Target, a DUF2442 domain-containing protein from Selenomonas ruminantium (possibly just one domain of it): MSELIPSVVQAVSGEDYIVYAYLNDGTIRRKDMAPIVLGALPGSVFAKLADKNIFYNTLTVMNETVAWDINGDRNPRKCIDIDPYSVYEWEIVKDPLENEK

Starting nanobody: QVQLVESGGGLVQPGGSLRLSCAASGFTSIPDLMGWYRQAPGKQRELVARFFSNGYTYYADSVKGRFTISGDNAKNTVYLQMNSLKPEDTAVYYCNALVTDRGVPPRLYAYWGQGTQVTVSS

A model of the two together, with the target as the first chain:
Amino acid sequence: MSELIPSVVQAVSGEDYIVYAYLNDGTIRRKDMAPIVLGALPGSVFAKLADKNIFYNTLTVMNETVAWDINGDRNPRKCIDIDPYSVYEWEIVKDPLENEK
Amino acid sequence: QVQLVESGGGLVQPGGSLRLSCAASGFTSIPDLMGWYRQAPGKQRELVARFFSNGYTYYADSVKGRFTISGDNAKNTVYLQMNSLKPEDTAVYYCNALVTDRGVPPRLYAYWGQGTQVTVSS
């Protein structure tokens, strides 16, 4: 485990623009990405994620953090990723597995 | 159509070993993670181990060094090798899986098996 911050080991999307990140310290973090994605200026890389098909289908882990592999090539220099320190500050939540439907 | 079927539970003496298996069927994609929880009578259900689709694993402190989770993503199967078993490991062990349905809107689905009993007693 990193002394600075834990790394992200899995990212899954919830409904709309919700992301859950599983960190290697066992915690689960949640972020509503809508303000960032829908509020992004034209030309911003985050503006591309406003398309829910792109947001959902390219979400992954790259660079040990939450990322979108929008080009499908797994190139760590071409993905959209979130600063790991930002992910570490996301709200800690209960595992979605424990939310019965 | 989705089913999780646990096997491998039983009665074992302290210090013994058991291997649990969880076979998943009916999934159209690899689960984002699979894992094991356990629940002893009168206690809350607790996390034991997670196996993520990228192969990373996580263990609860109470089982680190004694239990090993492993998986085969091609078969959607996860295993729990339990060594150096103690009476406090006695519980019903539940397999689980979290799956992203990539529809519109996308949805997270949680699946749980029926559980398999593990009893550690002299």
């Amino acid at each position: 485990m990193s002394e600075l911050i834990p790394s992200v080991v899995q990212a899954v999307s919830g409904e709309d623009y919700i992301v859950y990140a599983y960190l290697n310290d066992g915690t689960i973090r949640r972020k509503d990405m809508a303000p960032i994605v829908l509020g992004a200026l034209p030309g911003s890389v985050f503006a591309k994620l406003a398309d829910k098909n792109i947001f959902y289908n390219t979400l992954t882990v790259m660079n040990e953090t939450v990322a979108w592999d929008i080009n499908g090539d797994r190139n760590p220099r071409k993905c959209i990723d979130i600063d790991p320190y930002s992910v570490y500050e996301w709200e800690i939540v209960k595992d979605p597995l424990e939310n019965e439907k | 159509q989705v089913q999780l079927v646990e096997s491998g539970g039983g009665l074992v003496q302290p210090g013994g070993s058991l291997r649990l298996s969880c076979a998943a069927s009916g999934f159209t994609s690899i689960p984002d993670l699979m894992g094991w929880y356990r629940q002893a009578p009168g206690k809350q259900r607790e996390l034991v181990a997670r196996f993520f689709s990228n192969g990373y694993t996580y263990y609860a402190d109470s089982v680190k060094g004694r239990f090993t989770i492993s998986g085969d993503n091609a078969k959607n199967t996860v295993y729990l090798q339990m060594n150096s078993l103690k009476p406090e490991d006695t519980a019903v062990y539940y397999c689980n899986a979290l799956v992203t349905d990539r529809g519109v809107p996308p949805r997270l689905y949680a699946y749980w098996g029926q559980g398999t009993q593990v009893t550690v007693s002299s």

The site combines a strand surface (target V9 to G14, Y20 and Y22), the turn at N24 to G26, a helix carrying Y56, and the stretch from D95 to E98. The binder's CDR1 and CDR2 sit on the strands and turn, CDR3 reaches from target L97 across to the helix, and framework residues Y37 and W112 meet target E98 and L97. Numbering is sequential along each chain, with no antibody scheme, and both chains happen to have a Y56.

All structures and binding effects here are model predictions, so experiments could disagree. Each trial is compared with the template, meaning the best design so far, and changes carry forward only where I say so.

Trial 1 is T100F/D101N in CDR3. T100 only grazes target V12 and S13, and D101 has no steady partner. After these changes, the binder is predicted to hold on more loosely. F100 does pack on V12 and S13, while N101 stays free, but binder D32 loses target V12 and binder Y37 trades its hydrogen bond to target E98 for one to D95. The ring may gain its contacts at the expense of others, though the two changes aren't separated.

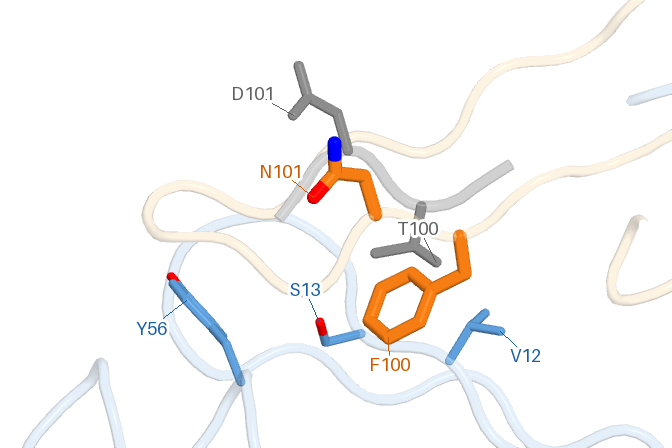
T100F/D101N near target V12, S13 and Y56, with old side chains gray, new ones orange and target residues blue. In every panel, a dashed line is a polar contact in that particular model; the text goes by what most predictions agree on, which may be fewer bonds.

Trial 2 is D32P/T100Q. In CDR1, D32 makes a backbone hydrogen bond to target Q10 and rests on V12, while T100 skims the same strand. Modelling the pair suggests better binding to the target, and it becomes the template. P32 keeps both contacts and adds packing on Q10, and Q100 hydrogen-bonds to the target S13 backbone. Proline may steady the loop, and an amide suits an exposed backbone group. Either could be responsible.

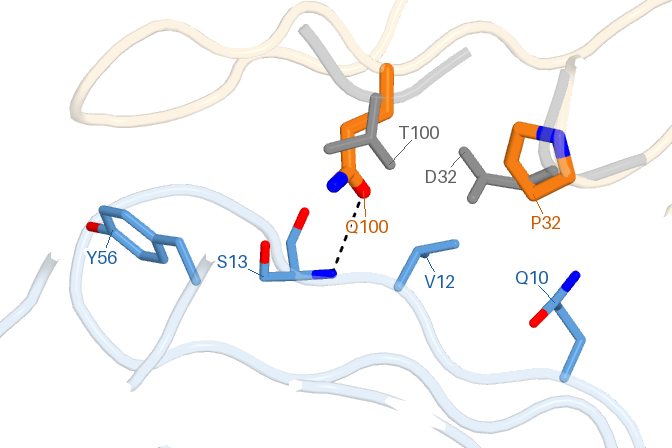
D32P/T100Q with target Q10, V12, S13 and Y56.

Trial 3 alters CDR2 with F52G/Y58L. F52 lies against target V9, Q10 and Y22, while Y58 covers target D25 and G26 and bonds to the D25 backbone. The predicted grip is greatly loosened. G52 holds nothing steadily, L58 just brushes G26, and the pose shifts, costing binder S53 its bond to Q10. Removing two aromatic rings probably leaves too little surface against this face.

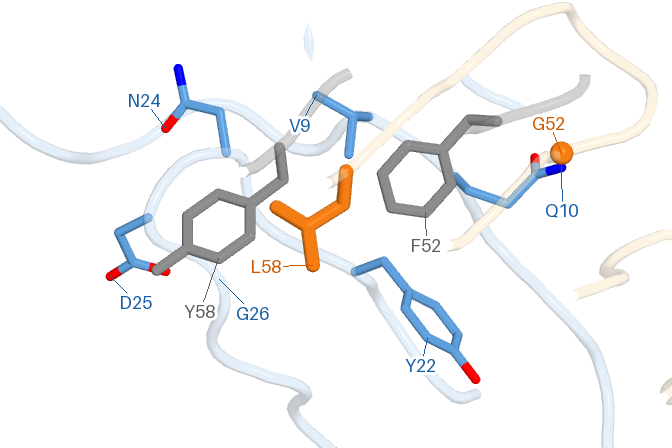
F52G/Y58L with target V9, Q10, Y22 and N24 to G26.

Trial 4 is P32G/Y58W, replacing the proline on target Q10 and V12 and the tyrosine on target D25 and G26. The computed call is much weaker binding than the template's. No reliable pose emerges, so there are no new contacts to read. Glycine might loosen CDR1 and tryptophan might crowd the turn, but both are guesses.

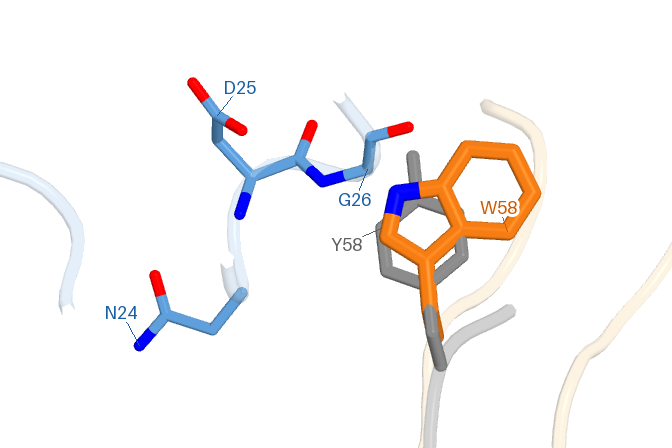
Y58W beside target N24, D25 and G26.

Trial 5 is Q100R, at the CDR3 glutamine bonded to the target S13 backbone. Predicted affinity turns out lower. R100 gives up that bond and only grazes target Y56. The pose shifts, with binder L108 coming off target Y20 and binder N96 off target L97. As a single change, this suggests that a long, charged side chain fits beside the strand less well than a neutral amide.

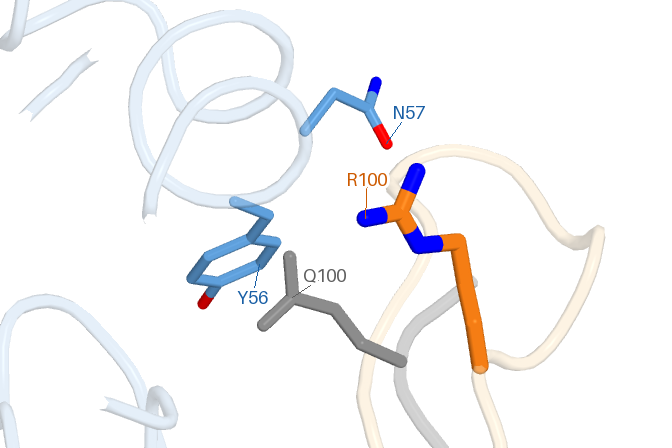
Q100R near target Y56 and N57, with the old binder laid onto the new pose.

Trial 6 is P106N, further along CDR3, where the proline leans on target Y56. With P106N, binding is predicted to improve, and the change joins the template. N106 still touches that tyrosine, packs on target G14, and hydrogen-bonds to the S13 and G14 backbones and the S13 side chain. Binder V104 also picks up target K52, although binder Y56 loses target N24. The likely gain is the amide, which can donate and accept hydrogen bonds where proline's side chain does neither.

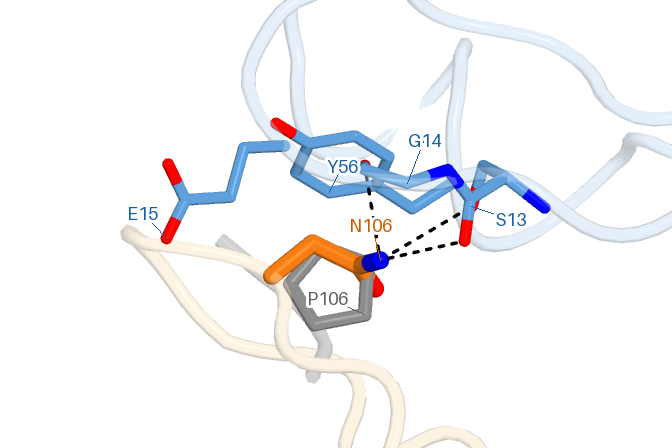
P106N with target S13, G14, E15 and Y56.

Trial 7 is F52I/Y111D. F52 covers target V9, Q10 and Y22, and Y111 in CDR3 has only a glancing contact with target L97. After this pair, the binder is expected to bind far more loosely. I52 reaches only V9, D111 finds no steady partner, and the shifted pose costs binder P32 its bond to Q10 and its packing on V12. Isoleucine probably cannot span the patch as a flat ring does, though a new negative charge near the target's acidic tail may also hurt.

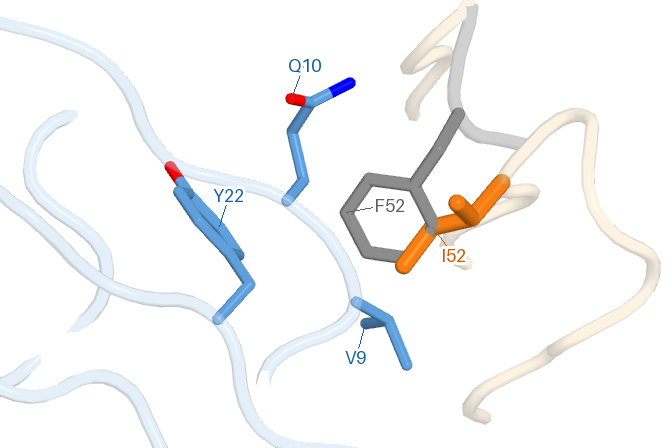
F52I against target V9, Q10 and Y22.

Trial 8 is L33F in CDR1, where leucine touches both Y22 and L97 of the target. The model suggests poorer binding. F33 keeps only Y22, and binder W112 loses its hydrogen bond to the L97 backbone. My reading is that leucine fits between the two target residues, while the larger ring disturbs how L97 sits against the binder.

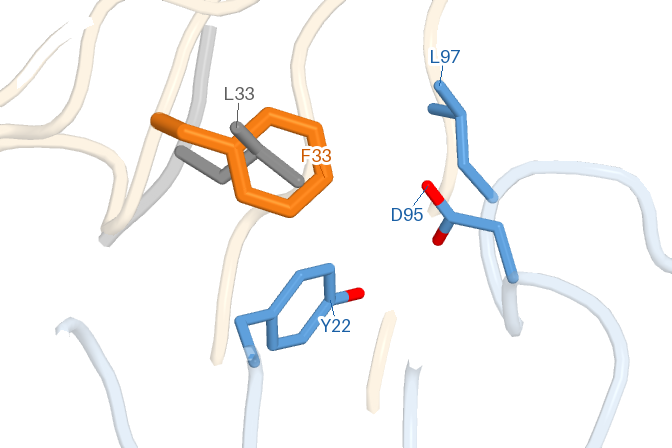
L33F with target Y22, D95 and L97.

Trial 9 alters CDR3 with L108T, at a leucine resting on target V12 and Y20. The binder's grip is expected to loosen. T108 swaps that packing for a hydrogen bond to the target S13 backbone, while binder L98 picks up V12 and binder Y37 bonds to target D95. Hydrophobic cover here is apparently worth more than the added hydrogen bonds, which must compete with water.

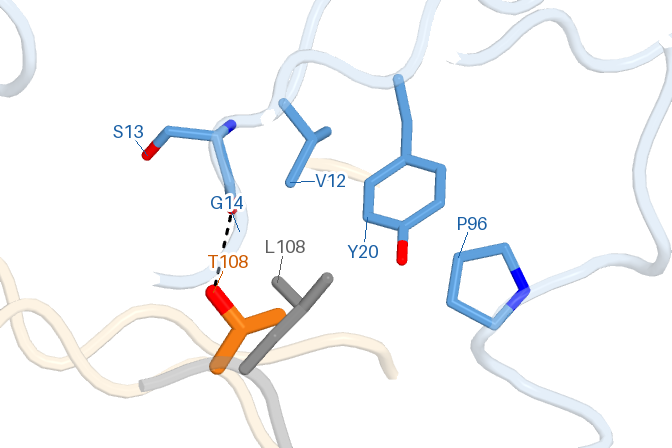
L108T with target V12, S13, G14, Y20 and P96.

Trial 10 is R50M/L98Y. In CDR2, R50 packs on target Y22, bonds to the G26 backbone and forms a salt bridge with D95. In CDR3, L98 sits on target P96 and L97. Relative to the template, the prediction is much weaker binding. The binder adopts a different pose, with M50 making no lasting contact and Y98 meeting target K31 and I36, outside the original site. Lost charge, added bulk or both could have displaced it.

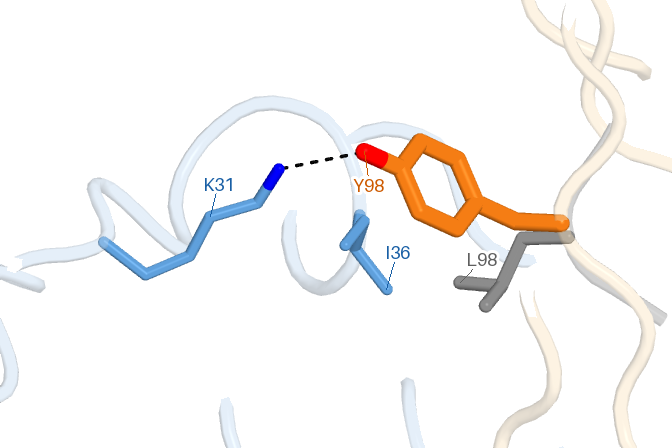
L98Y near target K31 and I36, with the old binder laid onto the new pose.

Trial 11 is R50K/Q100N, changing the arginine on target Y22, G26 and D95 and the glutamine bonded to target S13. Computed affinity comes out higher, and both changes enter the template. K50 lets go of Y22 and G26 but keeps the D95 salt bridge and packs on target L97. N100 bonds to both the backbone and side chain of S13. Binder Y56 gains packing and a backbone bond at target N24, and binder Y37 gains L97, though W112 loses its bond there. Shorter side chains with similar chemistry may seat the binder better, but the credit can't be divided.

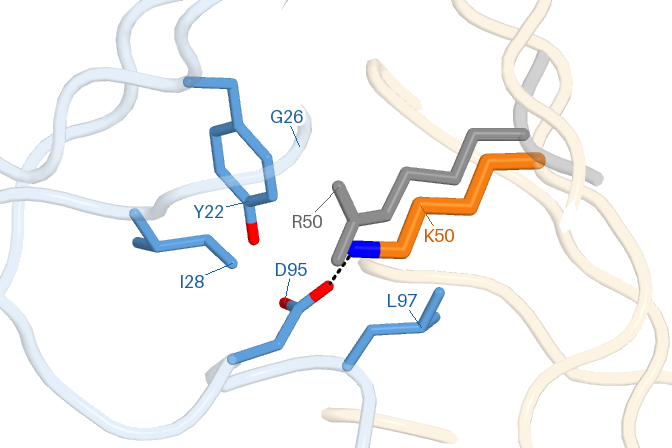
R50K with target Y22, G26, I28, D95 and L97.

Trial 12 is N96Y at the base of CDR3, where asparagine packs on target L97 and bonds to its backbone. With N96Y, modelled binding weakens sharply. Y96 keeps the packing without the bond, binder K50 loses L97, and binder L98 loses target P96. A new salt bridge from binder R107 to target E15 doesn't compensate. The ring probably crowds a closely fitted cluster around L97.

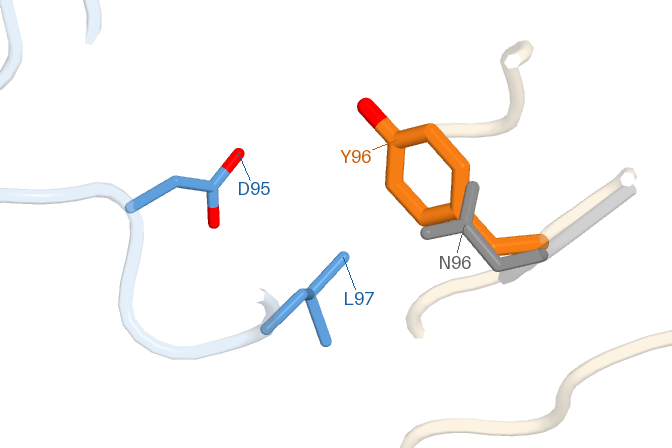
N96Y beside target D95 and L97.

Trial 13 is L98Y alone, at a leucine that now contacts target V12, P96 and L97. After this change, the binder is predicted to bind much more loosely. The model cannot place it with confidence, so I can only infer that tyrosine is too large or polar for the space between strand and tail. It also suggests that L98Y could have been enough to cause the drop in trial 10.

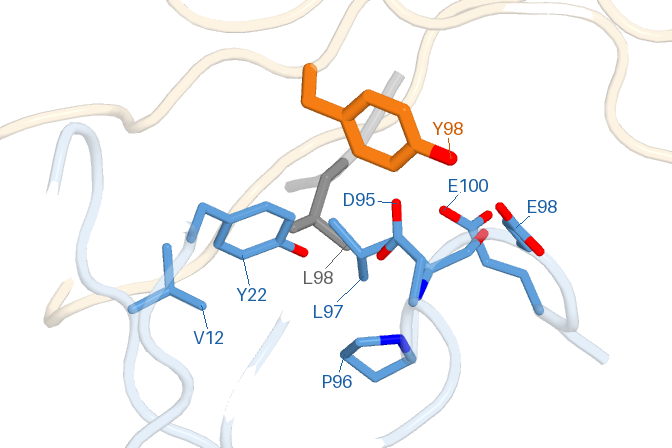
L98Y with target V12, Y22, D95 to E98, and E100.

Trial 14 is Y56G/N106P. Binder Y56, in CDR2, lies on target V9 and N24 and bonds to the N24 backbone, while N106 engages target S13, G14 and Y56. Modelling points to far poorer binding, with no dependable pose. Restoring proline presumably undoes the gain of trial 6, and glycine strips a ring from another part of the interface. Their shares are unknown.

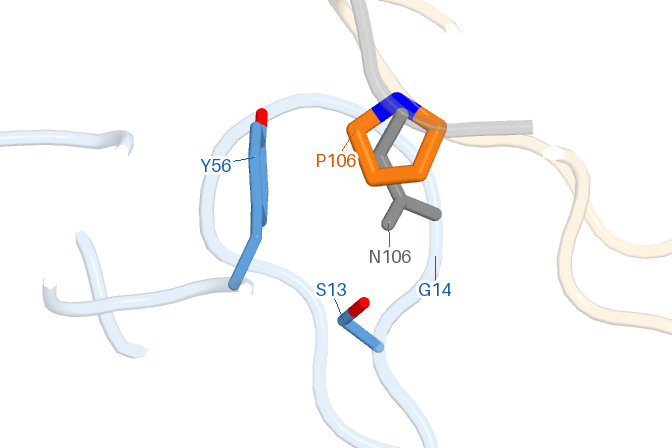
N106P with target S13, G14 and Y56.

Trial 15 alters CDR3 with N100S/L108T. N100 bonds to target S13, and L108 covers target V12, Y20 and P96. The predicted hold on the target is greatly loosened, and the pose is too uncertain to interpret. L108T was already unfavorable alone on an earlier template, and serine may add to the cost by being too short to reproduce the amide's bonds.

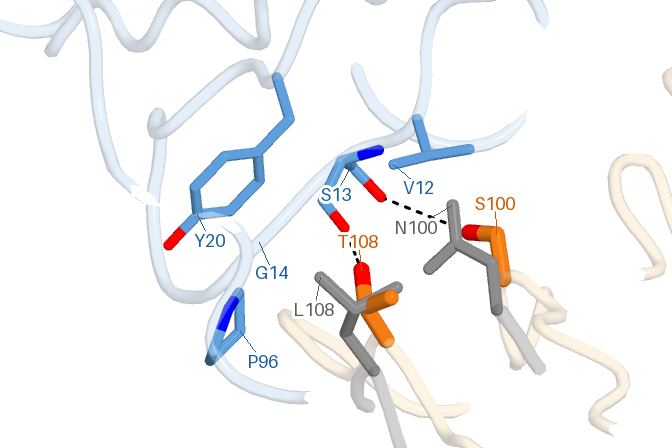
N100S/L108T with target V12, S13, G14, Y20 and P96.

Trial 16 is F52Y/N96I, changing the ring on target V9, Q10 and Y22 and the asparagine bonded to the target L97 backbone. The computed verdict is weaker binding than the template's. Y52 keeps the same partners, and I96 packs on L97 without the hydrogen bond. Binder Y37 and K50 both lose L97, and binder Y56 loses its bond to target N24. The resemblance to trial 12 points toward position 96, but the added hydroxyl at 52 may contribute.

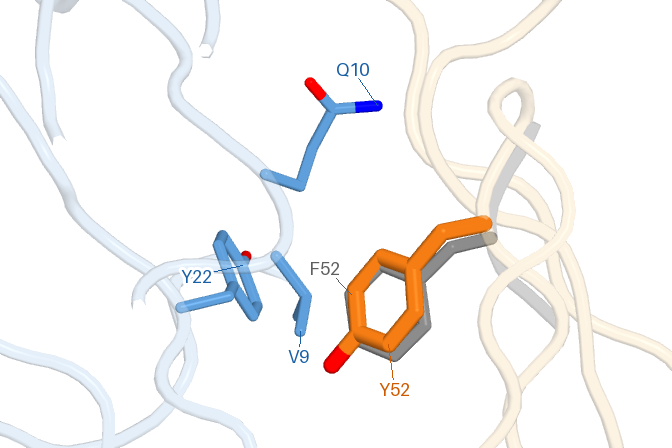
F52Y against target V9, Q10 and Y22.

Trial 17 is F52Y/L98H, at the phenylalanine on target V9, Q10 and Y22 and the leucine on target V12, P96 and L97. Predicted affinity turns out far lower. There is no trustworthy pose to explain why. A polar ring at 98 would plausibly suit those nonpolar neighbors poorly, as tyrosine seems to, although L98H is never tried alone.

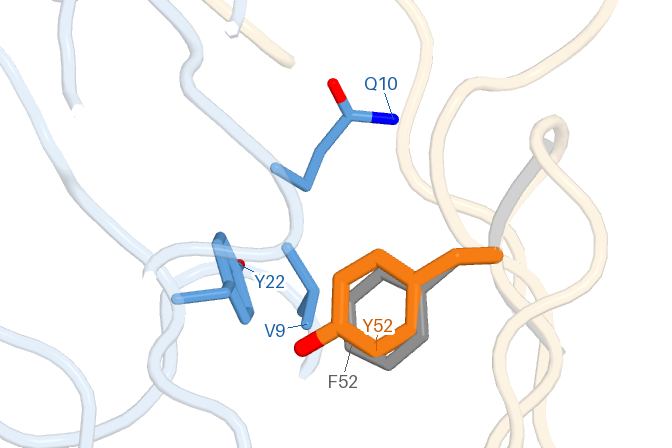
F52Y with target V9, Q10 and Y22, the variant laid onto the earlier design's pose.

Trial 18 is F52Y/Y58L, pairing the same change over target V9, Q10 and Y22 with replacement of the tyrosine on target D25 and G26. With these changes, binding is expected to weaken greatly. Again the model settles on no clear placement. Every trial that replaces binder Y58 fares badly, hinting that its ring suits the turn, but each carries a second change too.

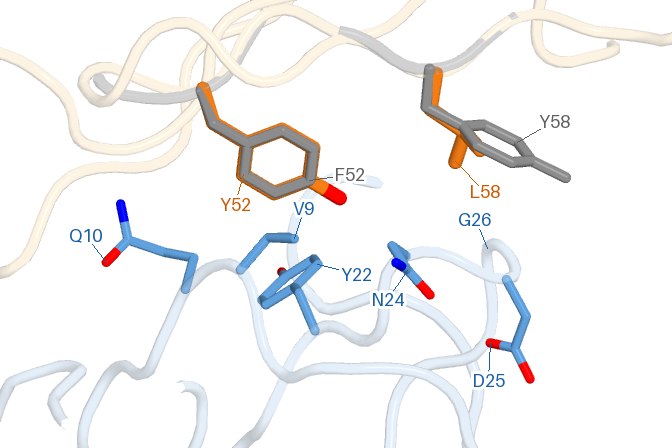
F52Y/Y58L with target V9, Q10, Y22 and N24 to G26, the variant laid onto the earlier design's pose.

The best design overall is the template from trial 11, carrying D32P/R50K/T100N/P106N. It is predicted to bind far better than the start, and its modelled interface is confident.

Final sequence: QVQLVESGGGLVQPGGSLRLSCAASGFTSIPPLMGWYRQAPGKQRELVAKFFSNGYTYYADSVKGRFTISGDNAKNTVYLQMNSLKPEDTAVYYCNALVNDRGVPNRLYAYWGQGTQVTVSS

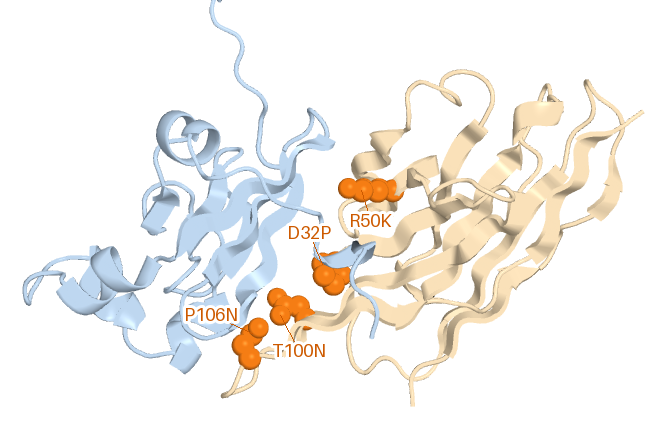
The whole final complex, with the target pale blue, the binder pale orange and side chains that differ from the start as orange spheres.

For this target, the predictions favor neutral amides facing S13 and G14. Asparagine at binder 106 has the cleanest support, and asparagine at 100 fits the same picture. Around target V12, Y20, Y22, P96 and L97, they favor leucines at binder 33, 98 and 108, with a small amide at 96 to bond to the L97 backbone. On the less direct evidence of paired changes, they also favor proline at binder 32 over target Q10 and V12, lysine at 50 opposite target D95, and the binder's aromatic set of F52, Y56 and Y58 across the strands and turn.

What the predictions disfavor is a ring at binder 33, 96 or 98, arginine at 100, threonine in place of the hydrophobic contact at 108, and stripping the aromatics from CDR2. Judge any new contact by what it displaces, since several variants here gain one and are still predicted to bind more weakly.